Q: The target is an EthD family reductase from a Chloroflexota bacterium.

Target sequence: MVKLIVLLRTGARPPQYEEGYNHFLMLLEKLPGIRKKAVNSVYSGPGGLMPYRTVIEVYFDDRAALEAALTSEAGVEAGNALFNFAGPDAITLFADVMEEAFDGPDAAAPLD

Starting nanobody, numbered sequentially like the target: EVQLVESGGGLVQAGGSLRLSCVASGITISGRQLAWYRQPPGNERDWVATITEFMPFYADSVKGRFTVSRDNAKNTLYLQMNSLEPEDTATYYCWDNVNRIWGQGTLVTVSS

The predicted pose of the binder on its target:
């Protein structure tokens, strides 16, 4: 798995920001080959400092799928929207994903 | 020290063309997220174009008329501006998103 990471810096938000942000989130769902989208709203940081208020993660099967999505018509539209509303506050990162799932502790079975 | 130095601005008639250059030092521009912004007289900076590792993105107002590109051998980012309109009059800035560095700007004036 690989992912696109979008970091949105904390900063002044013009009146149109929320409309552009919501539109961008909708466009991400249309990316070909998308497997998962996670939107992280940061609520705490060291000493109350939160240089990034929002972190968006978008998952693909592999690097080829991510590149195909970004270069597609949907990807161009999403990227244009991102840089339009976020300006210099948007950073894009690309990461290989190593995921391990851990089962929770065994649930106690009812004694019946 | 990271520096971005723009050049190529000037006075041009409506319908004309200009090519802006942004020479980078202290960084290698290959694969880097770099952008052009512009500040019309008396207004805030507006996003123009961003080039990423995979492809460029453009504001609606310049799409089809402007082209962002890079020359890795010269460590230079370009903005080719065609079919210029008086509304394109602005100081144009190069932006390095990673280091959050602006260039000094280059003035473009489009007369009717």
């Amino acid at each position: 798995m690989v992912k696109l990471i979008v970091l949105l810096r904390t900063g002044a938000r013009p009146p149109q920001y929320e409309e552009g942000y919501n539109h961008f989130l909708m466009l991400l769902e249309k990316l070909p080959g998308i497997r998962k989208k996670a939107v992280n709203s940061v609520y705490s940081g060291p000493g109350g400092l939160m240089p990034y208020r929002t972190v968006i993660e978008v998952y693909f099967d592999d690097r080829a799928a991510l590149e195909a999505a970004l270069t597609s018509e949907a990807g161009v539209e999403a990227g244009n929207a991102l840089f339009n509303f976020a300006g210099p506050d948007a950073i894009t990162l690309f990461a290989d994903v190593m995921e391990e799932a851990f089962d929770g502790p065994d649930a106690a079975a009812p004694l019946d | 020290e990271v520096q971005l130095v723009e050049s190529g601005g000037g006075l041009v008639q409506a319908g004309g063309s200009l090519r802006l250059s942004c020479v980078a030092s202290g960084i290698t521009i290959s694969g880097r997220q770099l952008a052009w912004y512009r500040q019309p007289p008396g207004n805030e900076r507006d996003w123009v174009a961003t080039i990423t590792e995979f492809m460029p993105f453009y504001a609606d107002s310049v799409k089809g008329r402007f082209t962002v590109s890079r020359d890795n051998a010269k460590n230079t980012l370009y903005l080719q501006m065609n079919s210029l309109e008086p509304e394109d009059t602005a100081t144009y800035y190069c932006w390095d998103n990673v280091n959050r560095i602006w260039g000094q700007g280059t003035l473009v004036t489009v007369s009717s």

A: Every structure and binding effect discussed here comes from computation rather than laboratory measurement.

Q: What does E53→M do in the nanobody's CDR2?

A: It underperforms in silico. E53 only grazes the target's F94, whereas methionine lies against G79, L82, F83 and A90 and hydrogen-bonds through its backbone to T92. These contacts belong to a different pose, so they are not simple additions to the old interface. The starting design remains the template, the design each new variant is built on and compared with.

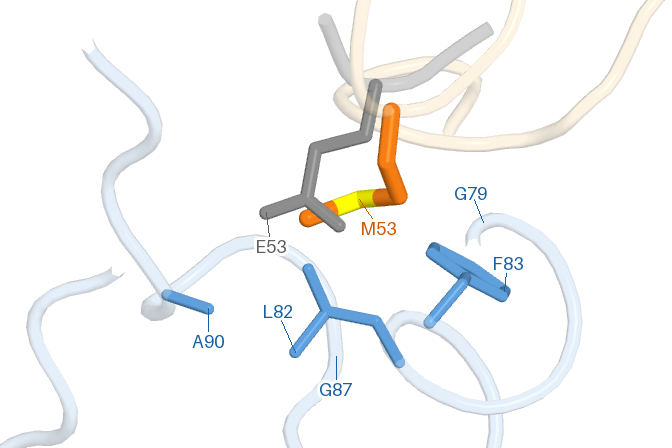
E53→M near target G79, L82, F83 and A90, with the old binder overlaid on the new pose, the old side chain gray, the new one orange and target residues blue. Throughout, dashed lines are the polar contacts of just the one model drawn; the description keeps to bonds found in a majority of the models.

Q: And Q33→M, in CDR1?

A: The prediction is essentially unchanged, and Q33 stays. Glutamine rests on the target's F83 and hydrogen-bonds to T92 and the backbones of A90 and T92. Methionine keeps only the F83 contact, and the binder's N97 also loses its bond to A90. Nonpolar packing may compensate for the missing bonds.

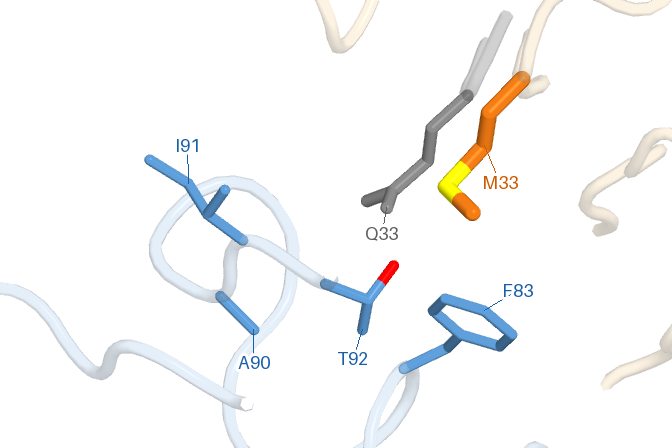
Q33→M beside target F83, A90, I91 and T92.

Q: How does N97→A fare in CDR3?

A: It ranks better and becomes the template. Asparagine hydrogen-bonds to the backbone of the target's A90, while alanine merely brushes A90 and I91. That bond may not repay the cost of fitting a polar amide into this spot.

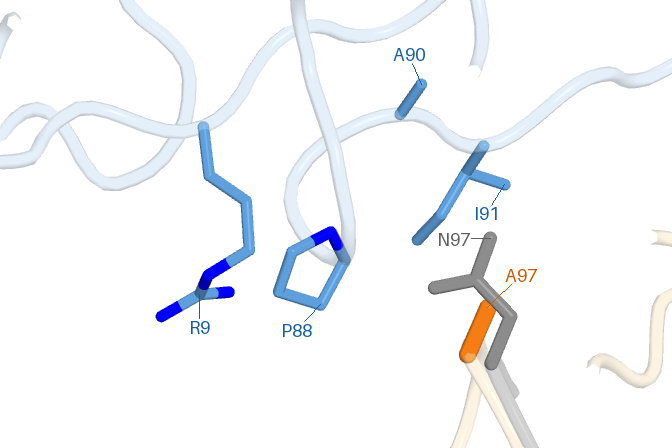
N97→A with target R9, P88, A90 and I91.

Q: What about F54→K in CDR2?

A: It scores level with the template, which keeps F54. Phenylalanine contacts the target's L66, E67, L70 and F94. Lysine still reaches L70 and F94 and forms a salt bridge with E67, plausibly an even trade for the ring. Nearby, the binder's E53 settles against F94, and M55 exchanges V76 for L70.

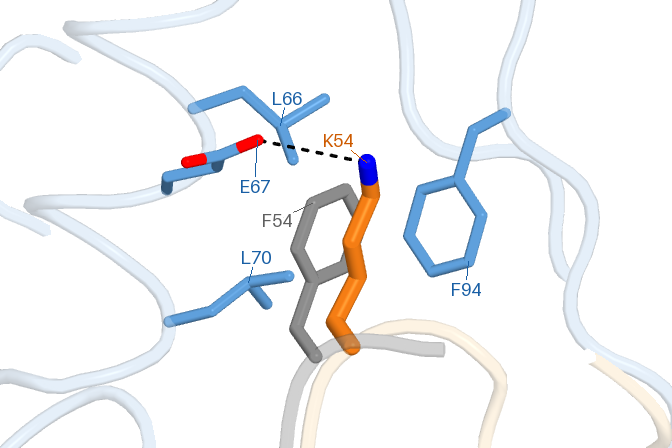
F54→K among target L66, E67, L70 and F94.

Q: What happens with Q33→W, T50→L and R100→Y together, an edit in each CDR?

A: The variant comes out far behind in the prediction and is dropped. In the template, Q33 and T50 both meet the target's F83, and R100 pairs with D89. The variant has no reliable placement, so its contacts cannot be interpreted. Crowding near F83 is possible, but no single edit can be blamed.

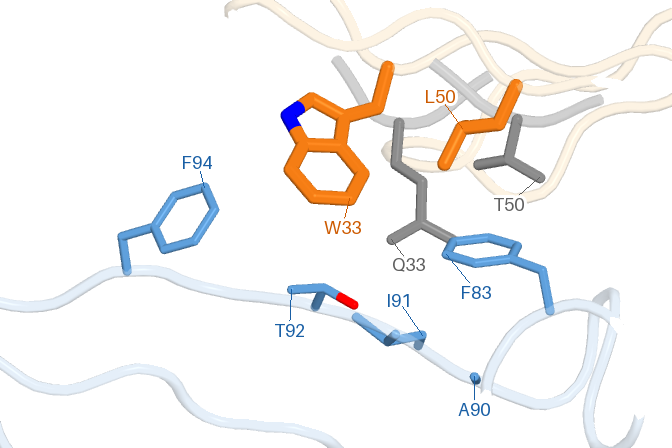
Q33→W and T50→L with target F83, A90, I91, T92 and F94.

Q: What does A97→M do?

A: It is predicted to bind much more weakly, so alanine stays. Where alanine hardly meets the target, methionine presses against R9, P88, D89 and I91. More contact need not mean a better fit: a long nonpolar chain may crowd this loop and strand, or shield their charged groups from water.

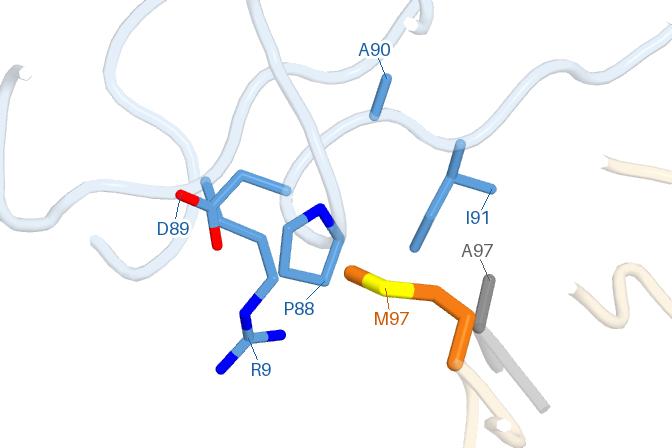
A97→M against target R9, P88, D89, A90 and I91.

Q: And Q33→Y combined with F54→I and Y58→H in CDR2?

A: This ranks far worse, and none is kept. Tyrosine spreads over the target's F83, A90, I91 and T92, keeping the hydrogen bond to A90 but losing those to T92. I54 has the same partners as phenylalanine, and H58 preserves the backbone bond to N80. The binder's T52 leaves F83, while M55 and F57 leave V76. A bulky residue 33 could be displacing CDR2, though the edits are not separated here.

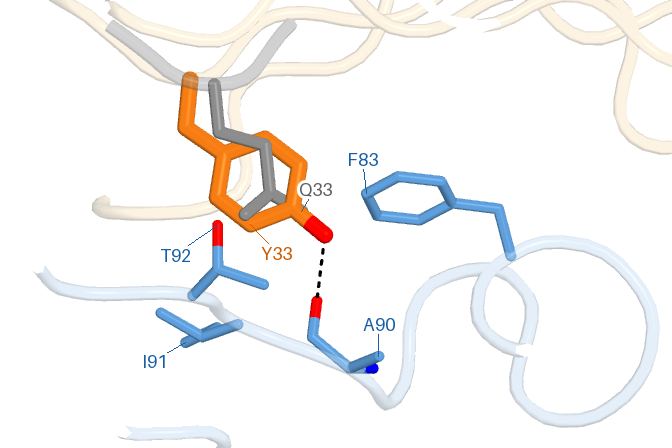
Q33→Y beside target F83, A90, I91 and T92.

Q: How does R100→Y do alone?

A: It scores below the template, so R100 is retained. Arginine lies against the target's R9, an apparently awkward meeting of like charges, but it also forms a salt bridge with D89 and a hydrogen bond to the P88 backbone. Tyrosine keeps only the R9 contact. Those polar bonds seem to outweigh any repulsion.

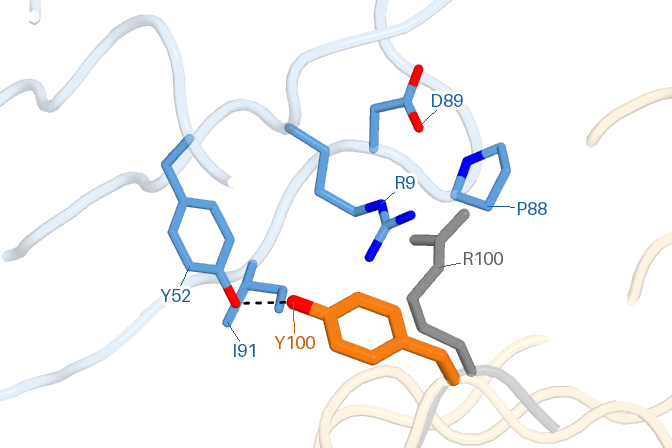
R100→Y near target R9, P88, D89 and I91.

Q: What about F54→V, F57→P and R100→G together?

A: The combination underperforms badly in silico and is set aside. V54 loses the target's L66, P57 loses V76 and N80, and G100 gives up the bonds to P88 and D89. The binder's T52 shifts from F83 to F94, E53 also meets F94, and A97 gains a backbone bond to R9. These gains apparently cannot offset the smaller side chains, whose separate effects are unresolved.

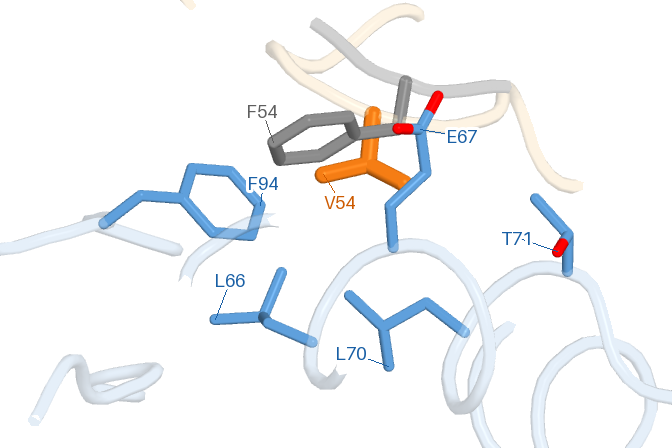
F54→V with target L66, E67, L70, T71 and F94.

Q: What does F57→Q do in CDR2?

A: It comes out behind in the prediction, so F57 stays. The ring covers V76, G79, N80 and F83 along a target helix. Glutamine keeps G79 and F83 and hydrogen-bonds to the N80 backbone, but misses V76, and the binder's T52 loses F83. A broad ring probably suits the flat surface around a glycine better than a flexible amide does.

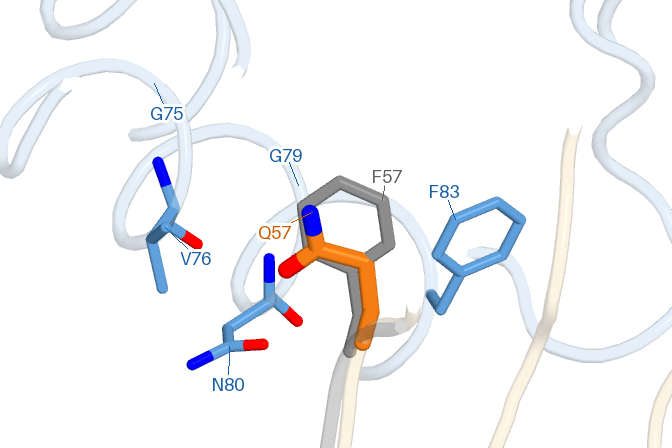
F57→Q along target G75, V76, G79, N80 and F83.

Q: And T50→A, also in CDR2?

A: It ranks worse and is not kept. Both residues touch the target's F83, so the contacts offer no clear explanation. Threonine may fill the space beside that ring more snugly, or better support the nanobody's own strand.

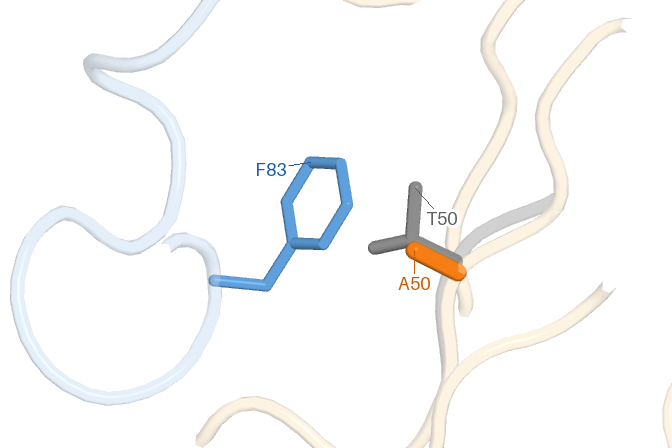
T50→A next to target F83.

Q: How does A97→P fare?

A: It ties with the template in the prediction, and alanine remains. Proline sits more fully against the target's I91, and a hydrogen bond to the P88 backbone passes from the binder's R100 to W95. Compared with methionine, this suggests that a compact residue is what fits here.

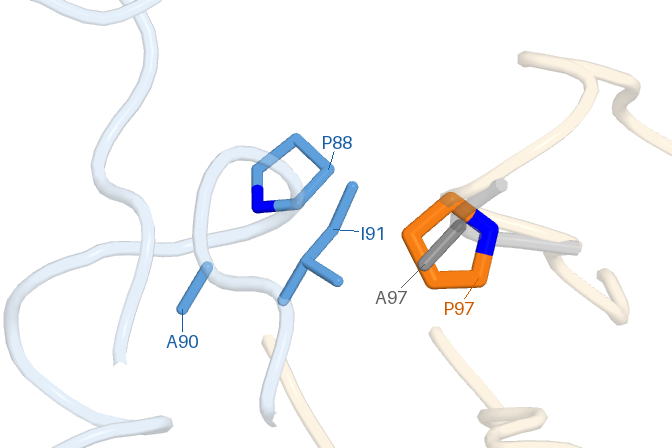
A97→P near target P88, A90 and I91.

Q: What about Q33→H?

A: It scores far below the template, which keeps Q33. Histidine holds on to the target's F83 but loses the hydrogen bonds to A90 and T92. Methionine loses them too without a penalty, albeit on the earlier template, so the bonds alone do not explain this. A rigid polar ring may fit poorly where a flexible chain can adapt.

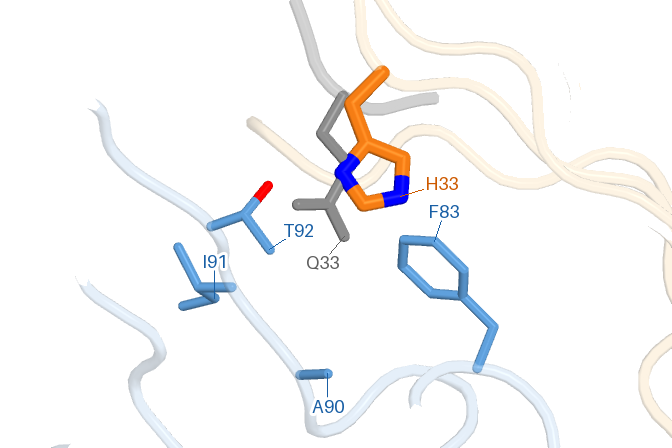
Q33→H beside target F83, A90, I91 and T92.

Q: And F57→P by itself?

A: It is predicted to bind more weakly and is discarded. Proline reaches the target's G79, N80 and F83 but not V76, and the binder's T52 again parts from F83. Glutamine shows the same losses, which supports the idea that phenylalanine both spans the helix and helps position CDR2.

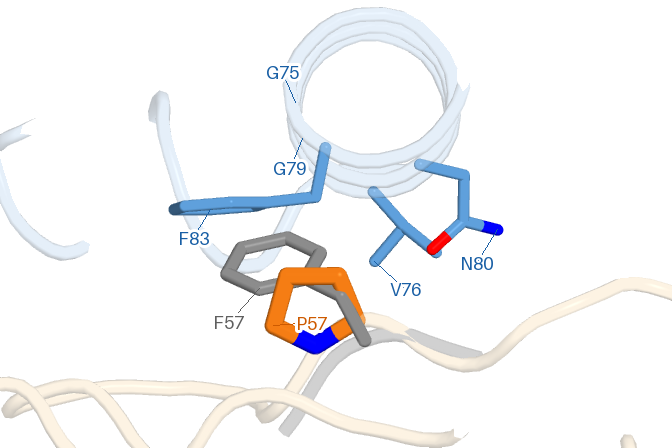
F57→P along target G75, V76, G79, N80 and F83.

Q: What does T52→V do in CDR2?

A: It outperforms the template in silico and replaces it. Threonine touches the target's F83, while valine touches both F83 and F94. Exchanging a hydroxyl for a methyl keeps the shape and likely suits these aromatic neighbors. The loop also rearranges: the binder's E53 gains F94, M55 gains L70, and F54 leaves L66, L70 and F94 for T71.

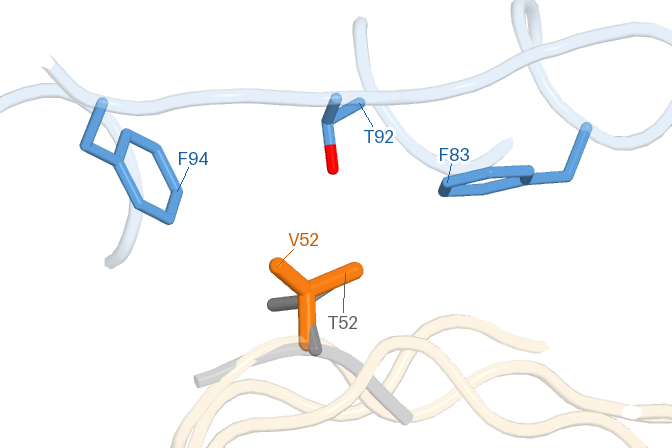
T52→V with target F83, T92 and F94.

Q: What happens with I29→V in CDR1, together with F54→K and M55→F?

A: The variant comes out ahead in the prediction, and all three edits enter the template. Residue 29 has no stable target contact in either form. K54 gives up the target's T71 but forms a salt bridge with E67. F55 keeps methionine's partners, L70, T71 and F94, and adds E67. Plausibly the ring covers the nonpolar patch while lysine answers the charge beside it. F54→K alone is neutral on an earlier template, however, and the gain cannot be assigned to any one edit.

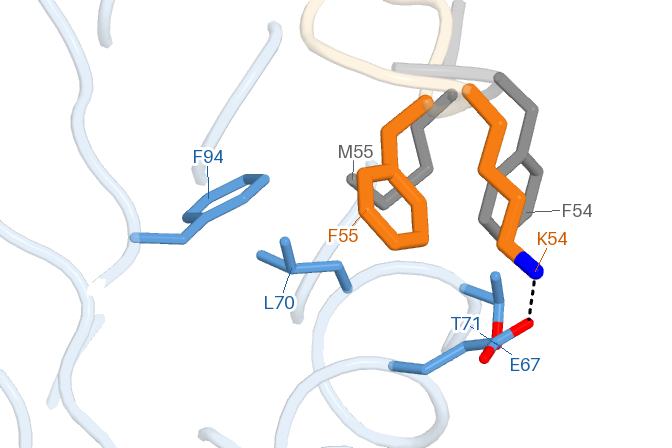
M55→F and F54→K against target E67, L70, T71 and F94.

Q: How does E53→L fare?

A: It ranks about the same, so E53 is retained. Both side chains lie against the target's F94. The glutamate's charge therefore seems dispensable, and extra hydrophobicity brings no evident benefit.

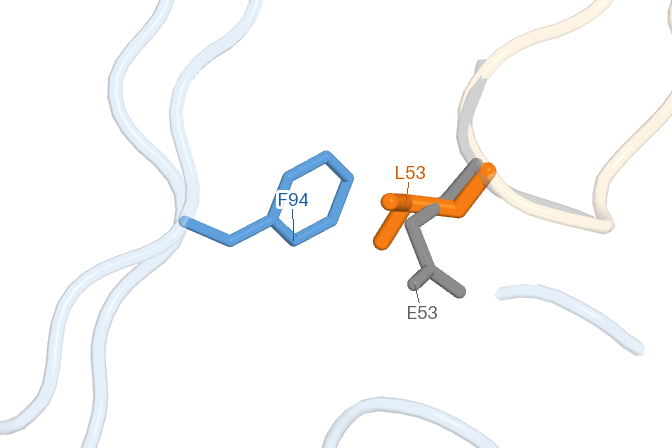
E53→L next to target F94.

Q: And Q33→H, T50→Y and A97→L together?

A: They are predicted to bind far more weakly, and the template stands. H33 loses the target's F83 and glutamine's hydrogen bonds, only skimming T92, while L97 makes slight contact with A90 and I91. Y50 keeps F83 and bonds to the G87 backbone, which the binder's framework residue Y37 now leaves. The binder's W47 gains a bond to N84, but K54 lies less closely against E67. Q33→H is costly alone on an earlier template and probably contributes, while the other edits' shares are unknown.

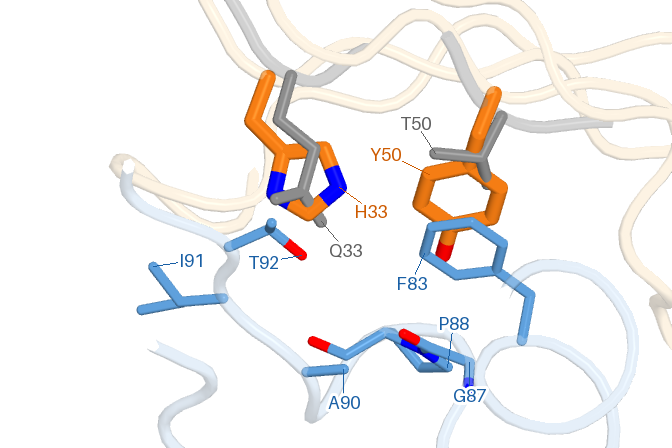
Q33→H and T50→Y with target F83, G87, P88, A90, I91 and T92.

Q: Which design is the best overall?

A: The one carrying I29→V, T52→V, F54→K, M55→F and N97→A. It is predicted to bind far more tightly than the starting nanobody, with a confidently modelled interface.

Final sequence: EVQLVESGGGLVQAGGSLRLSCVASGITVSGRQLAWYRQPPGNERDWVATIVEKFPFYADSVKGRFTVSRDNAKNTLYLQMNSLEPEDTATYYCWDAVNRIWGQGTLVTVSS

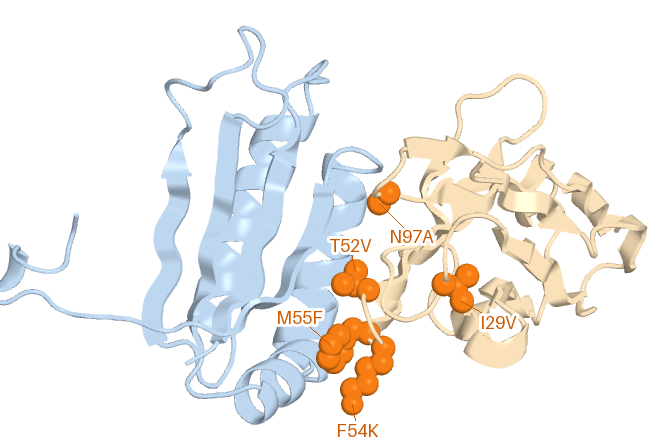
The whole final complex, with the target pale blue, the binder pale orange and side chains that differ from the start shown as orange spheres.

Q: What does this target want from a binder?

A: The predictions favor close, mostly nonpolar packing around the target's F83, supplied by the binder's Q33, W47, T50, V52 and F57. They prefer glutamine or a similarly flexible chain at 33, threonine over alanine at 50, valine at 52 to reach F94 as well, and a broad ring at 57. F55 over the target's L70, T71 and F94, with K54 facing E67, is favored as part of a combined change.

At the target's G87 to D89 loop, the preferred design uses arginine at 100 for polar bonds and a compact residue at 97. The binder's Y37 and W95 also rest on this loop, and the backbone of Y58 bonds to N80, though these roles are not tested individually.

The predictions disfavor histidine at 33, methionine at 53 or 97, glutamine or proline at 57, and tyrosine at 100. Larger rings at 33 and bulky residues at 50 are also suspect, although they appear only in combinations.